# Mutating a minibinder against acylphosphatase

The target is acylphosphatase: MEASPSLCHCRARVYGLVQGVFYRASTQEKATQLGVAGWVRNCADGSVELEAFGTTTKVEELLAWCRRGPELARVDRVDIEWLPPPQHPDEWRQWNPFRVVR

The starting minibinder is: SREEQAELLDAALLAVLGPESRRFREAMKRAALRRDVAEIVRLYKANPDRERLVPILFEAFEDHLGLTEAEIERLLQ

Predicted starting complex, target first:
Amino acid sequence: MEASPSLCHCRARVYGLVQGVFYRASTQEKATQLGVAGWVRNCADGSVELEAFGTTTKVEELLAWCRRGPELARVDRVDIEWLPPPQHPDEWRQWNPFRVVR
Amino acid sequence: SREEQAELLDAALLAVLGPESRRFREAMKRAALRRDVAEIVRLYKANPDRERLVPILFEAFEDHLGLTEAEIERLLQ
């Protein structure tokens, strides 16, 4: 890879036993540790949805964590949609730091 | 169950506050087992790291206790 910085944007949907197990709060903590911006929320169907912005390496680290979740979660599937990377970090400034939304 | 939810809350608080928070977490766990919202809020407001607890308590109030977003916002202000 010759281009740097490698910016990345995704939306993900996490299925399983993922609500009521502090998945959202744990995702916020992990994303903050990684320096990944974005948000996470519960969905009405019992899944968790998130959007992430950051370097490719850090976003991929977050998604790898999302496949495991906090210790008491049971993650069955993570569906990832890769989106066009933002041209400027300003496009996600409102989502830094990463937060739980409604 | 209440017991499982209290254990989940304890684990989440440990991850944020670290092992030296044991007395606080034990008090919070007891309050959670009793569904004692007022005591949970009192413990939260007394904690010097309370800003870091907001996502955890929001999730517990919403998912375990069934409170609405408006109720939770009022409680945690």

All structures and binding changes here are computed predictions, and none has been measured.

## 1. D63N

Is D63N predicted to bind better, worse or the same as the reference, our best design so far? Asp63, on the binder's fourth helix, forms a salt bridge with the target's Arg24, hydrogen bonds to Asn42, and rests against Gly20 while bonding to its backbone.

Much worse. The mutant cannot be placed on the target with any certainty. Asparagine keeps the shape but drops the charge, which suggests that the charge matters here.

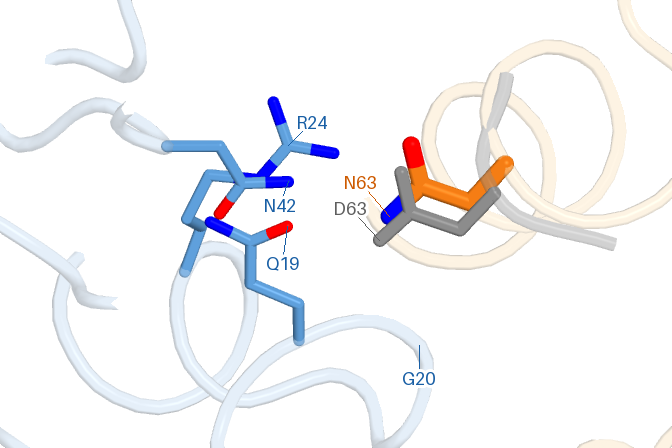
D63N beside the target's Gly20, Arg24 and Asn42, with the old side chain gray, the new one orange and target residues blue. Dashes in these pictures mark polar contacts in a single prediction; the text follows the consensus of the predictions, so the two can differ.

## 2. V16R

If we make V16R, do we lose predicted affinity? Val16, on the binder's first helix, has no lasting contact with the target.

No, we gain it. Arg16 lies against the target's Glu29 and forms a salt bridge with it, probably because it has both the reach and the charge that valine lacks. This mutant becomes the reference.

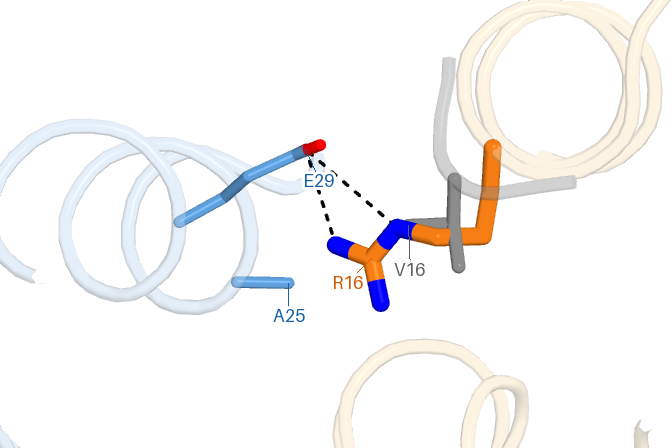
V16R with the target's Ala25 and Glu29.

## 3. L8A

How is L8A expected to affect complex formation? Leu8, also on the first helix, nestles against the target's Val21, Phe22 and Leu72.

Complex formation is predicted to be strongly favored. Ala8 touches only Phe22, so added contact at this position cannot explain the gain. Perhaps a smaller side chain lets the helix settle more comfortably. The reference is now L8A/V16R.

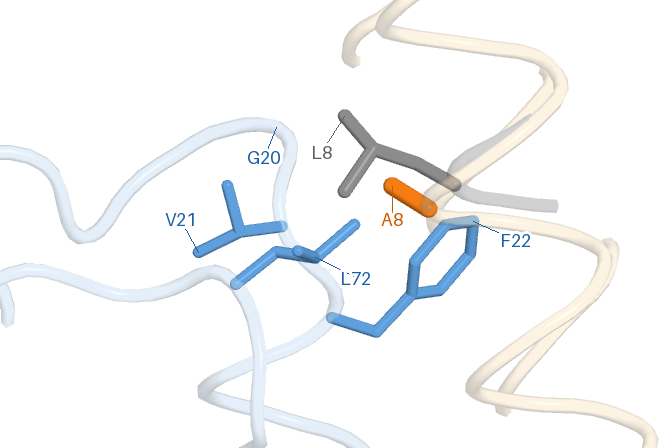
L8A with the target's Val21, Phe22 and Leu72.

## 4. A8E

Does A8E bind more tightly than the reference in the prediction? The binder's Ala8 sits against the target's Phe22.

No, far less tightly. Glu8 reaches Leu72 as well as Phe22, but it likely pays for bringing a charge into oily surroundings. It also restores some of the bulk that alanine removed.

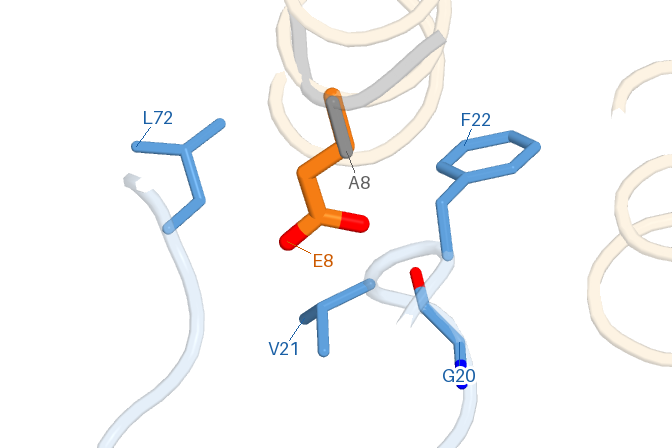
A8E with the target's Val21, Phe22 and Leu72.

## 5. E62Q

What's the predicted binding outcome of E62Q? Glu62, on the fourth helix, forms salt bridges with the target's Arg24 and Arg102.

A large reduction. Gln62 manages only a hydrogen bond to Arg24, and the binder's Phe58 loses its contact with Arg102. The negative charge seems to help hold both arginines against the binder.

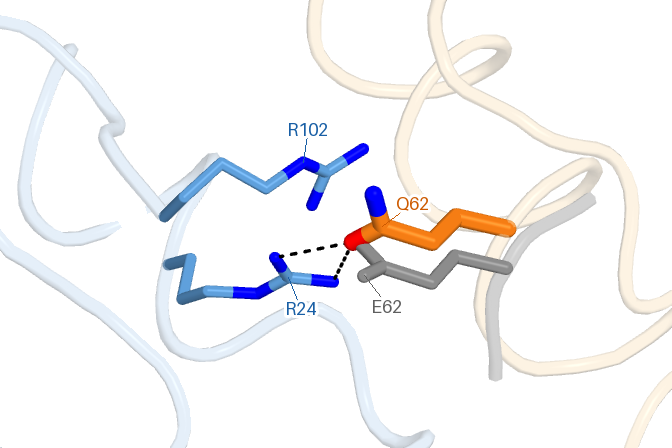
E62Q with the target's Arg24 and Arg102.

## 6. R16N

Should R16N be better, worse or the same as the reference? In the current model, the binder's Arg16 hydrogen bonds to the backbone of the target's Ala25 as well as pairing with Glu29.

The prediction is much worse, with no reliable placement of the binder. Asparagine is short and neutral, so it probably cannot replace either interaction.

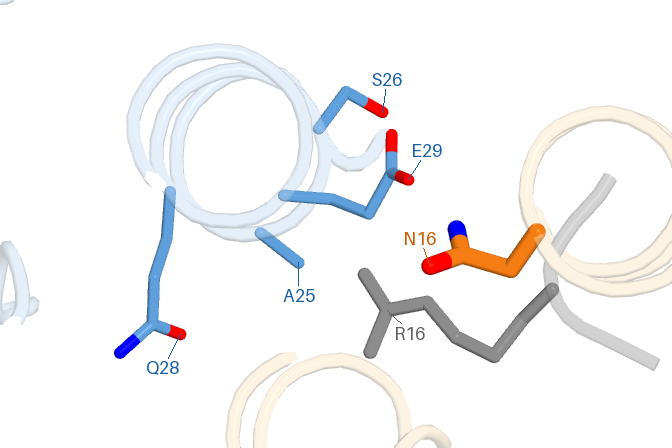
R16N with the target's Ala25 and Glu29.

## 7. I56M

Does I56M cost us any predicted affinity? Ile56, on the fourth helix, leans on the target's Phe22.

Yes, affinity falls. Met56 still touches Phe22, so the contacts offer no clear explanation. The stiffer, branched isoleucine may simply fit the ring better than flexible methionine does.

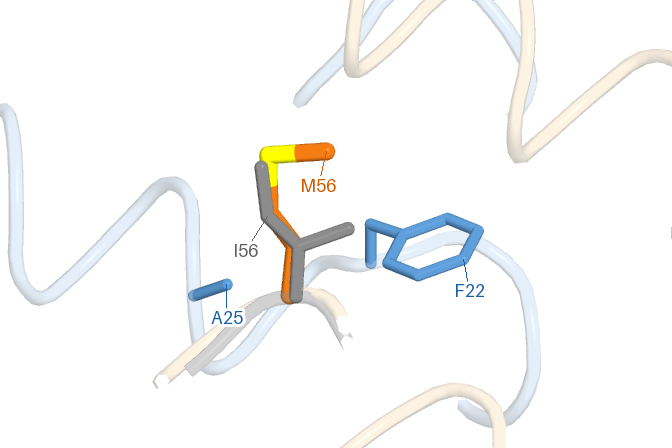
I56M with the target's Phe22 and Ala25.

## 8. D63M

What should D63M do to complex formation? The binder's Asp63 still ties together the target's Gly20, Arg24 and Asn42.

Complex formation is predicted to be strongly disfavored. Met63 brushes Gly20 but makes none of the polar interactions. The binder's Glu59 also shifts, giving up the target's Tyr23, Arg24 and Ala25 and gaining backbone bonds to Gly20 and Val21. A new salt bridge from the binder's Glu69 to the target's Arg102 does not compensate. Asp63 may help keep its neighbors aligned.

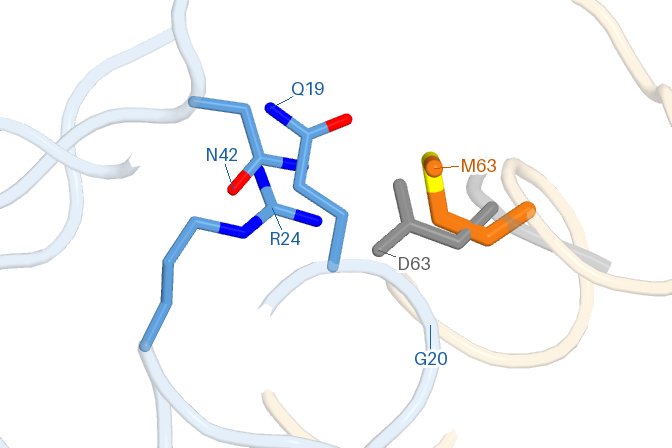
D63M with the target's Gly20, Arg24 and Asn42.

## 9. E59N

Is E59N expected to bind more tightly than the reference? Glu59, on the fourth helix, hydrogen bonds to the backbone of the target's Phe22, Tyr23 and Ala25, and lies against Phe22 and Arg24.

No, much less tightly, and the model finds no dependable binding arrangement. This stretch leads into a target helix, where exposed backbone NH groups typically welcome a negative charge. Asparagine is both neutral and shorter, and this mutant alone cannot separate those effects.

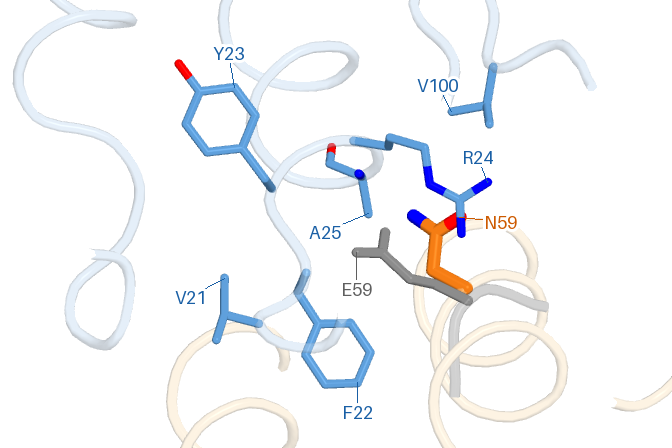
E59N with the target's Phe22, Tyr23, Arg24 and Ala25.

## 10. R16F

What outcome is predicted for R16F? The binder's Arg16 engages the target's Glu29 and the backbone of Ala25.

A reduction in binding. Phe16 still lies against Glu29 but offers no salt bridge or side-chain hydrogen bond. That remaining contact may be why the loss is milder than with asparagine.

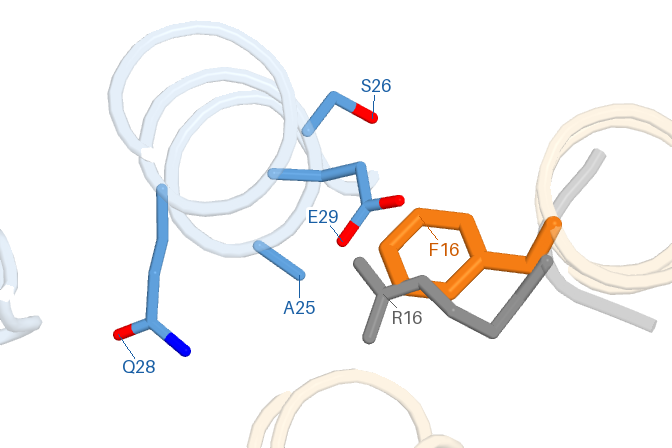
R16F with the target's Ala25 and Glu29.

## 11. D63N

With L8A/V16R in place, is D63N better, worse or the same for predicted binding? The binder's Asp63 has kept its links to the target's Gly20, Arg24 and Asn42.

Much worse again, though this time there is a complex to inspect. Asn63 touches Gly20 and hydrogen bonds to Arg24, and the binder's Pro55 picks up the target's Gln28. But the salt bridge is gone, along with the bonds to Asn42 and the Gly20 backbone. As with methionine, a neutral side chain seems unable to sustain this network.

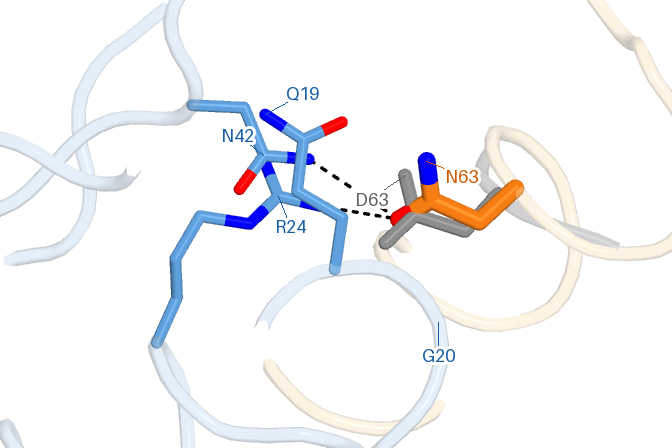
D63N with the target's Gln19, Gly20, Arg24 and Asn42.

## 12. E59D

If we make E59D, does predicted affinity drop? The binder's Glu59 bonds to the target backbone at Phe22, Tyr23 and Ala25, and also touches Arg24.

No, it rises. Of those backbone bonds, Asp59 keeps only the one to Ala25, but it forms salt bridges with Arg24 and Arg102 while fitting against Phe22, Arg24 and Ala25. Since the similarly sized asparagine fares so poorly, charge looks like the requirement, with the shorter chain positioning it better. The reference becomes L8A/V16R/E59D.

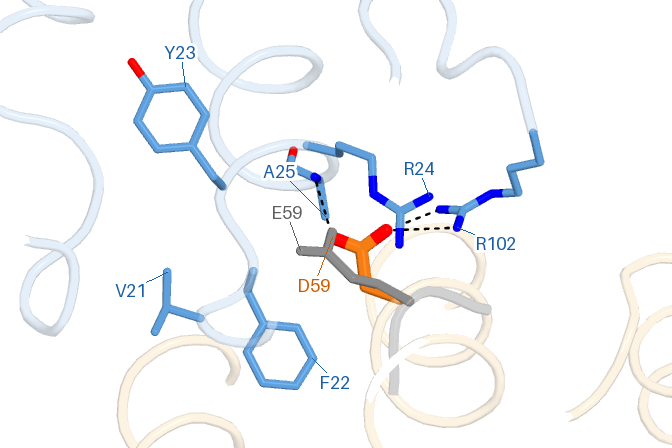
E59D with the target's Phe22, Arg24, Ala25 and Arg102.

## 13. R34A

What do you expect R34A to do to complex formation? Arg34, on the binder's second helix, makes no consistent contact with the target.

Complex formation is predicted to be heavily disfavored. Ala34 makes no such contact either, so the interface does not explain the result. An effect on the binder's own fold is one possibility.

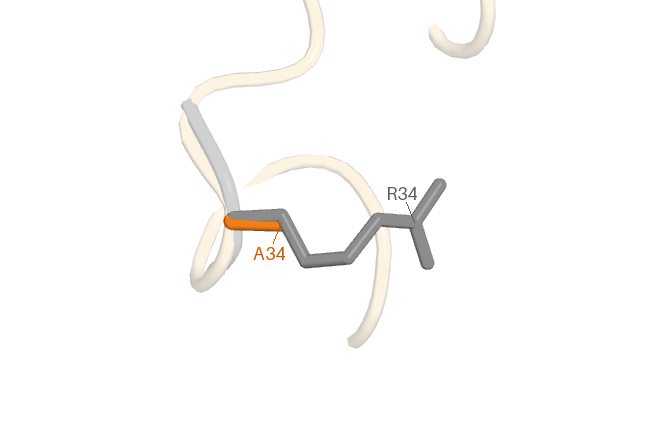
R34A, with no target residue near enough to be drawn.

## 14. R16Q

Does R16Q give tighter predicted binding than the reference? The binder's Arg16 still holds the target's Glu29 and the Ala25 backbone.

No, far weaker. Gln16 only grazes Glu29. Glutamine is longer than asparagine but just as neutral, which supports the idea that arginine's combination of reach and positive charge is what suits this spot.

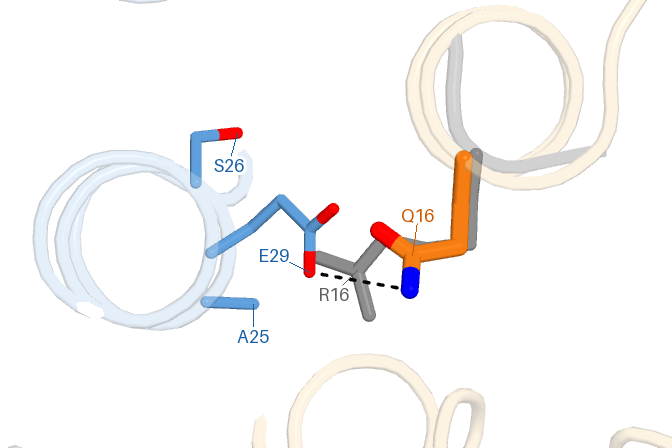
R16Q with the target's Ala25, Ser26 and Glu29.

## 15. E51S

What's the expected binding outcome of E51S? Glu51 is on the fourth helix but does not regularly touch the target.

A large reduction. Ser51 also stays off the target, leaving no contact to account for the loss. Serine is less suited to helices than glutamate, so it might unsettle the helix that carries most of the interface.

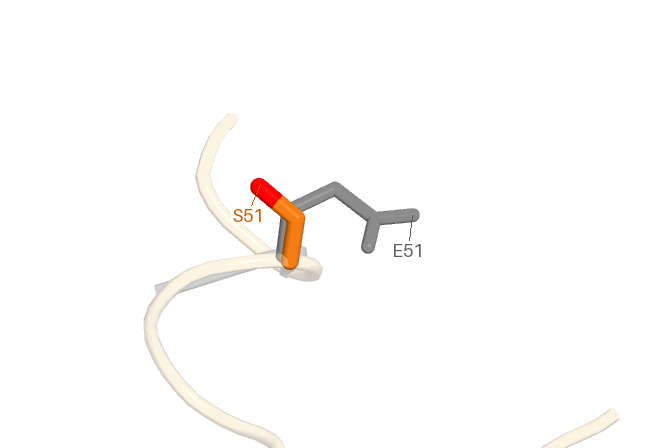
E51S, with no target residue within drawing range.

## 16. R52H

Is R52H predicted to be better, worse or the same as the reference? Arg52, on the fourth helix, forms a salt bridge with the target's Glu29.

Much worse. His52 keeps no stable contact with the target. Histidine is shorter and mostly uncharged at neutral pH, so it probably cannot partner Glu29.

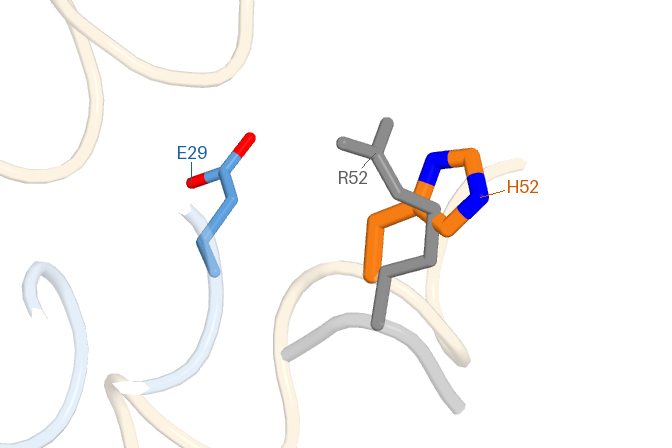
R52H with the target's Glu29.

## What this target wants from a binder

The best design is L8A/V16R/E59D, with a confidently modelled interface and far better predicted binding than the start: SREEQAEALDAALLARLGPESRRFREAMKRAALRRDVAEIVRLYKANPDRERLVPILFDAFEDHLGLTEAEIERLLQ

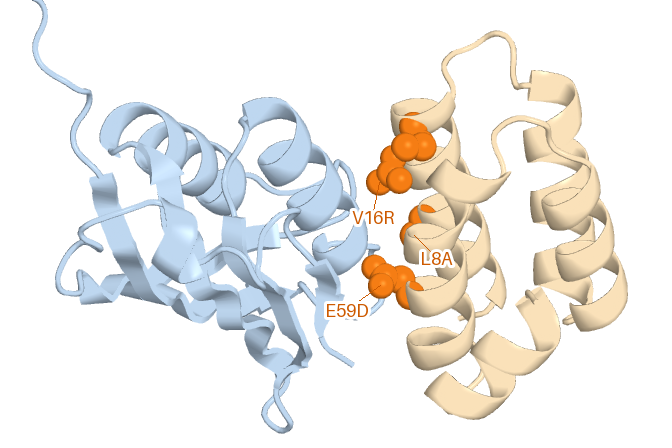
The final complex, with the target pale blue, the binder pale orange and the side chains that differ from the start as orange spheres.

The predictions favor an acidic face on the binder's fourth helix. Asp59 and Glu62 pair with the target's Arg24 and Arg102, while Asp63 links Arg24, Asn42 and the Gly20 backbone. Every neutral replacement tried at these positions brings a large predicted loss, and at 59 aspartate is preferred to glutamate.

Opposite the target's Glu29, they favor long, positive side chains, namely the binder's Arg16 and Arg52. Neutral polar or aromatic substitutes fall short.

The target's Phe22 is surrounded by the binder's Ala8, Leu9, Ala12, Ile56, Asp59, Ala60 and His64, a largely nonpolar set. Here the predictions prefer a small, uncharged residue at 8 and isoleucine over methionine at 56, and they argue against adding bulk or charge at 8 just to reach more of the target.

Finally, they favor keeping the binder's Arg34 and Glu51. Neither has a lasting contact with the target, yet trimming either sharply weakens predicted binding.